Q: The target is the preprotein translocase subunit SecB from Flavobacteriaceae, possibly just one domain of it. Its surface mixes oily, polar and charged groups. How can a nanobody cover the oily ones without stranding the others away from water?

Target sequence: MKKSDISIEIFNAKALSFQVNNDNVFEGDLKFENINIALNSEFQIDEKNSAVGVKIDLTVILKENEKDLFGLSSFFEFGVYDLKDVLIKKDKNNILDSKFARKLLNIAIGGSRGMLSVYLSSTQYKGFTLPIANIPDDFFED

Starting nanobody: QVQLVESGGGLVQVGGSLRLSCVVSGSTIIYYIIGWYRQAPGKRREMVADIYNPGNINYAGSVKGRFTISRDNAKKTSYLQMNNVKPEDTGVYYCRLRLREEYWGQGTQVTVSS

In silico complex, binder last:
């Protein structure tokens, strides 16, 4: 089976936390030029269960005063058939192949986008959509 | 978990140049706010330069045109290039990373001598 054909499943997808700061009231639309987005992830490889966990931490911050507007932490567990085929040894540790890691990360960001839209629907920030992340080719070191 | 390590500080002559580095470890960071702050003896910590989004860079007025902030995602490193340094640039320089939480490095001393 080619690496591009490795089967994956989503075993779990959940929000770990969501917070919204209601202390700031906007008088206009939330515009991309007025905010900064902080987004990072953490990977967890579980070889015994042929699974990879991906945690996403997302925060949207007002540029003017650096106050948090809202944030979401989420977790995605992927079952990865033939997990050994996408592991690479580096410094006595196993890490994910960079193209495969990018694939999982894109899926997790997409899921987080959906969760966020639902959570925001009852807040003053309804209608905000996390933009599509364009992860550069050199983001993961081979 | 997330850790910031500054380096590159030291003694530099007035008009000289120095390059500070900040290495970020402990997380895969896709979007982030990273910047440099400094603190002179007896003064408050002040912003020097920030990168917010691709193409959004702020400089303190006192360093504009002399300092350049940049980052290298592959090395997970932010740089502060300090050119034409002045005595008032003396201080401890801190790397700051804003994710959900705020993270600071230990600081690196820059001393400008005539």
């Amino acid at each position: 089976m080619k690496k591009s054909d490795i089967s994956i499943e989503i075993f779990n997808a959940k929000a770990l936390s969501f917070q919204v700061n209601n202390d700031n009231v906007f008088e206009g639309d939330l515009k991309f030029e007025n905010i900064n987005i902080a987004l990072n992830s953490e990977f967890q490889i579980d070889e015994k269960n042929s699974a990879v966990g991906v945690k996403i931490d997302l925060t949207v911050i007002l540029k003017e005063n650096e106050k948090d507007l809202f944030g979401l932490s989420s977790f995605f567990e992927f079952g990865v058939y033939d997990l050994k085929d996408v592991l690479i040894k580096k410094d006595k540790n196993n890490i994910l192949d960079s193209k495969f890691a990018r694939k999982l990360l894109n899926i997790a960001i997409g899921g987080s986008r959906g969760m966020l839209s639902v959570y925001l629907s009852s807040t003053q920030y309804k209608g905000f959509t996390l933009p599509i992340a364009n992860i550069p080719d050199d983001f993961f070191e081979d | 978990q997330v850790q910031l390590v500054e380096s590159g500080g030291g003694l530099v002559q007035v008009g000289g140049s120095l390059r500070l580095s900040c290495v970020v470890s402990g997380s895969t960071i896709i979007y982030y706010i990273i910047g440099w702050y400094r603190q002179a003896p007896g003064k408050r910590r002040e912003m020097v330069a920030d990168i917010y989004n691709p193409g959004n860079i702020n400089y303190a007025g006192s360093v504009k045109g002399r300092f350049t902030i940049s980052r290298d995602n592959a090395k997970k490193t932010s740089y502060l290039q300090m050119n034409n340094v002045k005595p008032e640039d003396t201080g401890v320089y801190y790397c700051r990373l804003r994710l959900r939480e705020e993270y600071w490095g230990q600081g690196t001393q820059v001393t400008v001598s005539s």

A: Replacements can be weighed one candidate at a time against the baseline, the best design so far. All structures and effects on binding here are computed, not measured. Numbering runs sequentially along each chain, without an antibody scheme.

Q: What does T28S do in the binder's CDR1?

A: T28 has no dependable contacts, since the starting design has no reliable pose. The candidate comes out behind in the prediction. Its placement is just as uncertain, so contacts offer no explanation.

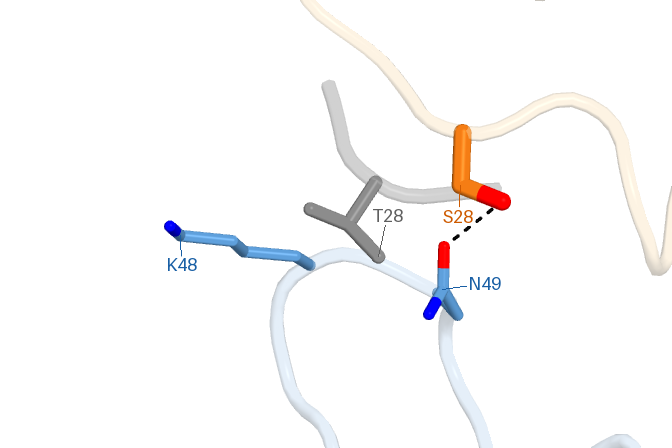
T28S near target K48 and N49, with the old side chain gray, the new one orange and target residues blue. In every panel, a dashed line is a polar contact in that particular model; a bond that most other predictions lack is treated as absent in the text.

Q: And I30L/R96Q, in CDR1 and CDR3?

A: Neither original residue has a known partner yet. The pair is expected to hurt. The binder still finds no settled position, and the two effects cannot be separated.

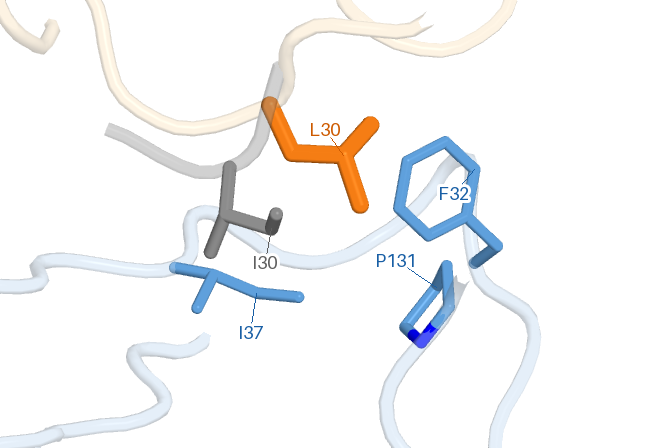
I30L with target F32, I37 and P131.

Q: What about T28L/N56D, in CDR1 and CDR2?

A: These residues also start without defined contacts. The calculation favors the pair, which becomes the baseline. A pose now emerges: binder L28 makes a backbone-to-backbone hydrogen bond with target S41 and rests against S41, F43, F139 and F140, while binder D56 forms a salt bridge with target K63. Leucine plausibly suits the aromatic cluster and aspartate the lysine, though neither can claim the gain alone.

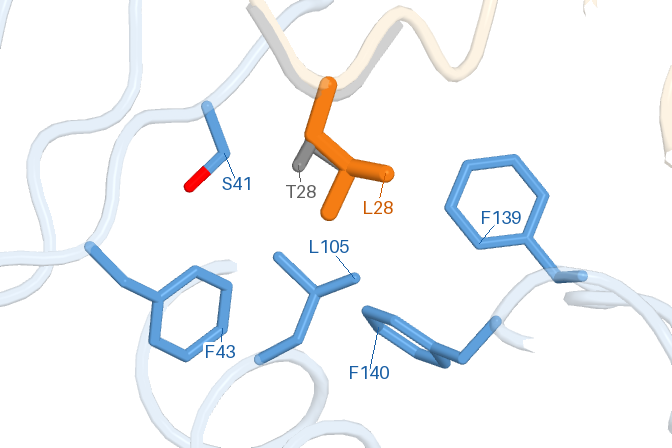
T28L with target S41, F43, L105, F139 and F140.

Q: How does I29V fare in CDR1?

A: Binder I29 lies against target N40. Shortening it is predicted to strengthen binding, and valine is kept. V29 only grazes target L39, N40 and F139, but binder framework residue K76 gains a hydrogen bond to the F139 backbone. The smaller side chain may let the binder settle closer.

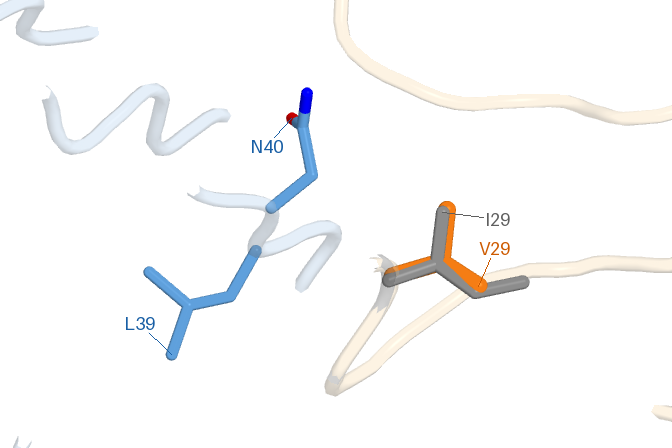
I29V with target L39 and N40.

Q: What happens with G26S/D56Y?

A: Binder G26, in CDR1, brushes target E42, and binder D56 pairs with target K63. This candidate falls far behind in the prediction, with no reliable pose. Tyrosine cannot keep the salt bridge, and serine restricts a flexible backbone; either could be responsible.

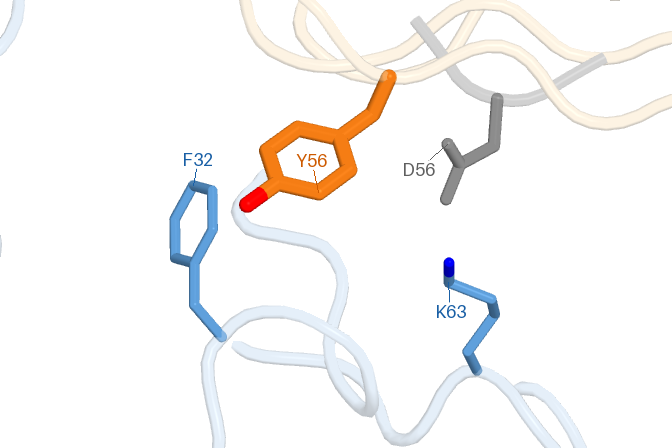
D56Y with target F32 and K63.

Q: And V29H/R98E?

A: Binder V29 lightly touches target L39, N40 and F139. In CDR3, binder R98 leans on target I61, hydrogen-bonds to the E66 backbone and forms salt bridges with E66 and D68. The pair is strongly disfavored by the calculation, and the pose becomes uncertain. Glutamate probably repels those acids, while histidine may crowd position 29.

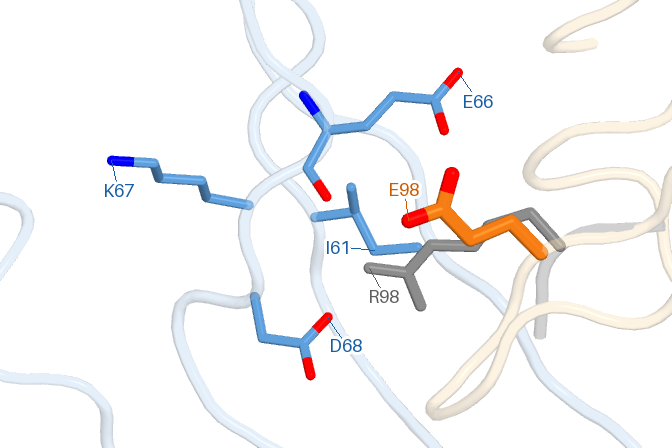
R98E with target I61, E66, K67 and D68.

Q: What does N53S do in CDR2?

A: Binder N53 hydrogen-bonds to target N36 through its own backbone, and also bonds to the backbone of target I37. The replacement is expected to hurt. Serine keeps the N36 bond but loses the I37 bond, perhaps because it falls short in this loop arrangement.

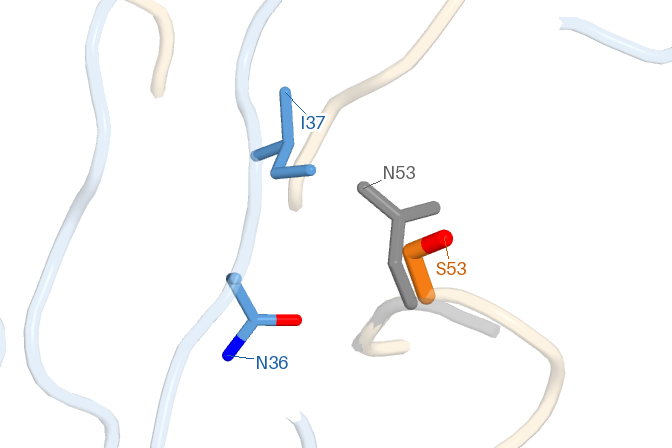
N53S with target N36 and I37.

Q: How about I33V/R96K?

A: Binder I33, in CDR1, sits against target N36, and binder R96 forms a salt bridge with target E66. Together the replacements are predicted to weaken binding greatly, leaving no dependable pose. Lysine retains the charge but lacks arginine's broad hydrogen-bonding group, and valine offers less surface. Either loss may matter.

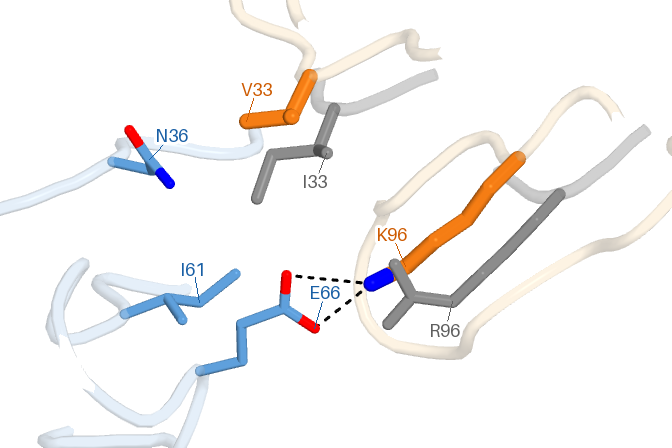
I33V/R96K with target N36, I61 and E66.

Q: What about N53S/G55D, both in CDR2?

A: Binder N53 has its bonds to target N36 and I37, while G55 has no consistent contact. The pair comes out ahead in the prediction and is carried forward. Neither new residue holds a steady contact, but binder Y52 now lies against target I37 and bonds to its backbone. Since N53S alone loses ground, G55D makes the difference in this setting, possibly by reshaping the loop.

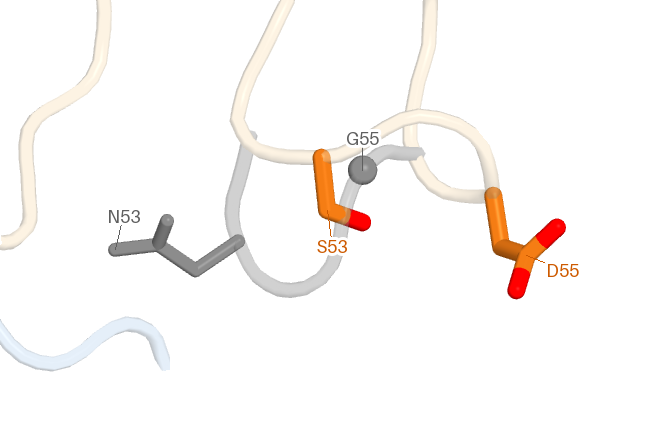
N53S/G55D, with no target residue close enough to be drawn.

Q: What does V29I do on this baseline?

A: Binder V29 skims target L39, N40 and F139. Restoring isoleucine is expected to hurt badly. I29 presses on target N40, while binder K76 loses both its hydrogen bond and its packing with target F139. This mirrors I29V and suggests that extra bulk here keeps the framework away.

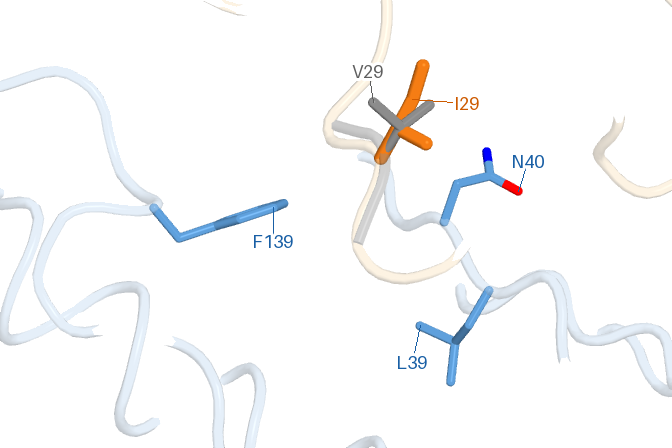
V29I with target L39, N40 and F139.

Q: And P54Y in CDR2?

A: Binder P54 has no lasting contact with the target. Tyrosine is favored by the calculation and joins the baseline. Its ring lies on target F32 and I37, probably covering oily surface that proline leaves open. Binder Y52 trades target I37 for K63, binder S53 regains the backbone bond to target N36, and binder L28 gains packing on target S41. Binder D50 also no longer sits near the like-charged target E66.

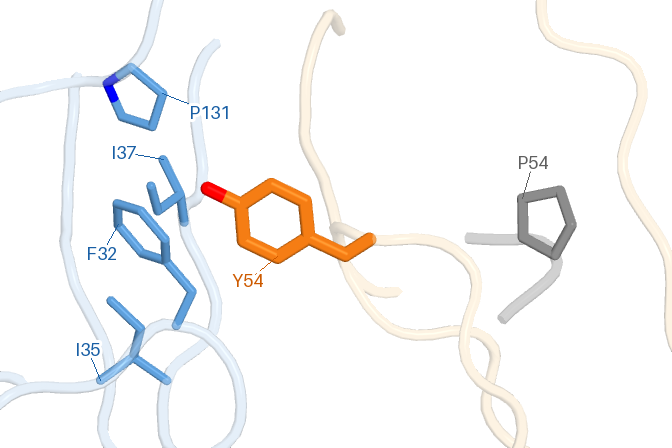
P54Y with target F32, I35, I37 and P131.

Q: How does G26S/Y54L compare?

A: Binder G26 just reaches target E42, and binder Y54 covers target F32 and I37. The prediction puts this candidate far behind, without a trustworthy pose. Leucine may be a poor substitute for a flat ring, but G26S also appears in an earlier large loss and could be the cause.

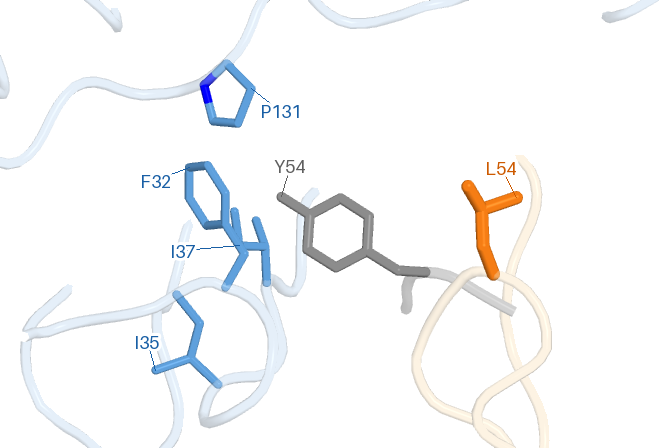
Y54L with target F32, I35, I37 and P131.

Q: What about Y54E/R96Y?

A: Binder Y54 rests on target F32 and I37, and binder R96 pairs with target E66. The combination is predicted to weaken binding sharply, and no clear pose remains. It puts a charge by an oily patch and removes one beside an acid, both likely costs.

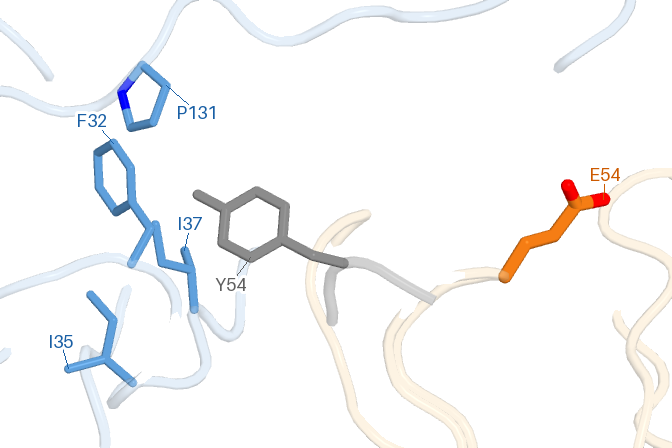
Y54E with target F32, I35, I37 and P131.

Q: And R96D by itself?

A: The binder's arginine supplies a salt bridge to target E66. The calculation heavily disfavors aspartate there, and the binder loses its defined placement. This loss belongs to position 96 alone, most likely because attraction to E66 turns into repulsion.

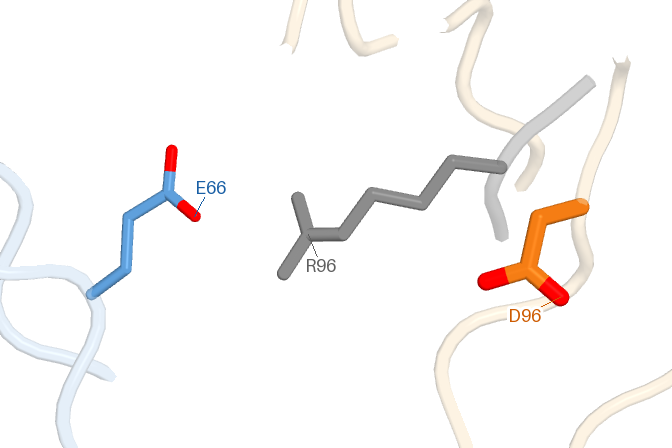
R96D with target E66.

Q: What does Y54W do?

A: Binder Y54 contacts target F32 and I37. Tryptophan comes out about level in the prediction, so tyrosine stays. W54 keeps those contacts, reaches target P131 and hydrogen-bonds to the backbones of target F32 and I35. The patch seems to accept a larger ring, though the contacts do not explain why the additions bring no gain.

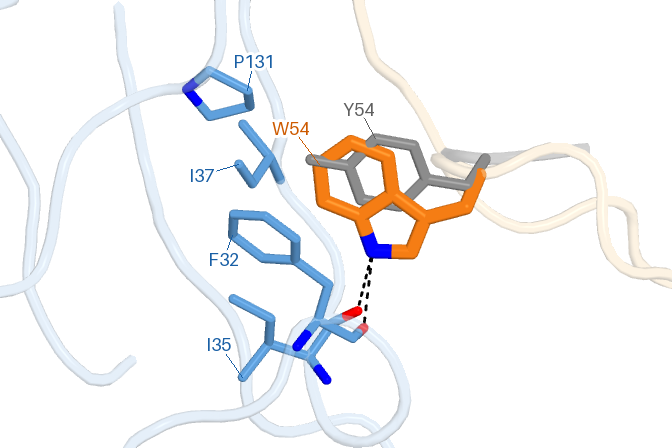
Y54W with target F32, I35, I37 and P131.

Q: How about Y31F/Y54F?

A: In CDR1, binder Y31 lies against target I37, L39 and A133 and shares a backbone hydrogen bond with L39. Binder Y54 sits on target F32 and I37. Removing both hydroxyls is expected to help, and this becomes the baseline. Both rings keep their contacts, with F31 adding target A38 and F54 adding target P131. Binder A74 gains target P136, while binder I30 loses target F139. Phenylalanine may suit these oily surroundings better, though the two contributions are not separated.

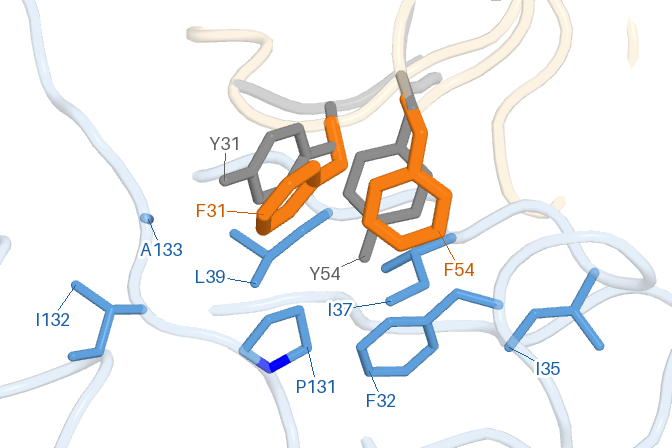
Y31F/Y54F with target F32, I35, I37, L39, P131, I132 and A133.

Q: What happens with L28T/F54P?

A: Binder L28 bonds to the target S41 backbone and nestles against S41, F43, F139 and F140. Binder F54 covers target F32, I37 and P131. Returning both to their starting residues is predicted to weaken binding severely, and the pose is no longer reliable. Shrinking two hydrophobic anchors at once is the likely reason.

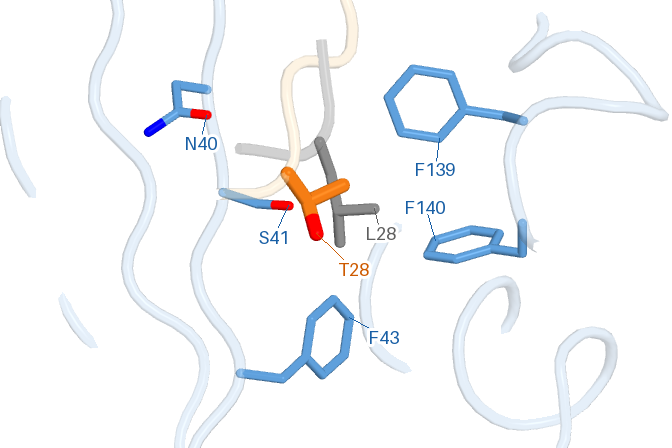
L28T with target N40, S41, F43, F139 and F140.

Q: And R96Y/R100Y in CDR3?

A: Binder R96 pairs with target E66, while binder R100 makes only glancing contact with target Q19, A38, T59, D68, G71 and S73. The candidate ends up far behind in the prediction, with its placement unresolved. Losing the salt bridge and two positive charges near an acidic loop could explain this, but R100's own role is unclear.

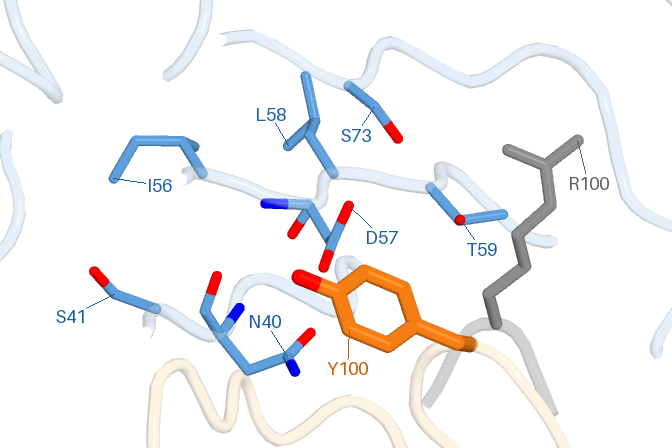
R100Y with target N40, S41, T59 and S73.

Q: Which design is best overall?

A: The baseline reached with Y31F/Y54F, which carries T28L/I29V/Y31F/N53S/P54F/G55D/N56D relative to the start. It comes out far ahead of the start in the prediction, with a confidently modelled interface.

Final nanobody: QVQLVESGGGLVQVGGSLRLSCVVSGSLVIFYIIGWYRQAPGKRREMVADIYSFDDINYAGSVKGRFTISRDNAKKTSYLQMNNVKPEDTGVYYCRLRLREEYWGQGTQVTVSS

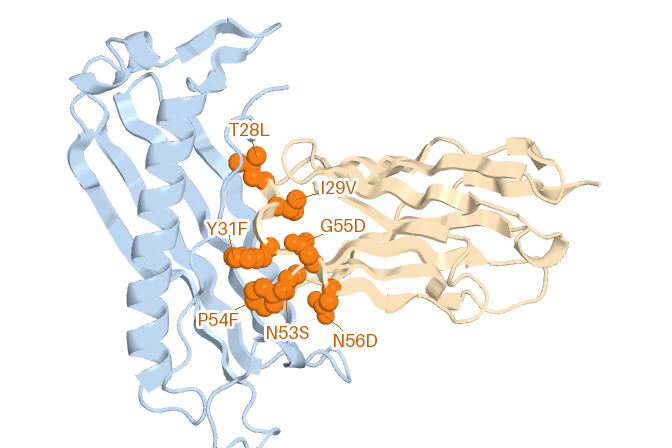
The whole final complex, with the target pale blue, the binder pale orange and side chains that differ from the start as orange spheres.

Q: What does this target want from a binder?

A: The predictions favor backbone pairing along an exposed strand, supported by hydrophobic side chains. Binder L28 bonds to the target S41 backbone, and binder I30 and F31 to that of L39. Leucine at binder 28 fits target F43, F139 and F140; isoleucine at 30 meets target L39, L105 and I135; and phenylalanine at 31 covers target I37, L39 and A133. An aromatic ring at binder 54 suits target F32, I37 and P131. Valine is preferred to isoleucine at binder 29, apparently letting binder K76 reach target F139.

Around this core, the predictions favor complementary charges: binder D56 facing target K63, R96 facing E66, and R98 facing E66 and D68. Binder S53, which bonds to target N36 and I37 in the final model, is favored only alongside D55.

They argue against more bulk at binder 29, acids facing the target's acidic loop, and giving up the hydrophobic anchors. Every candidate that replaces binder R96 or G26 also falls behind, although only R96D shows this with a single replacement.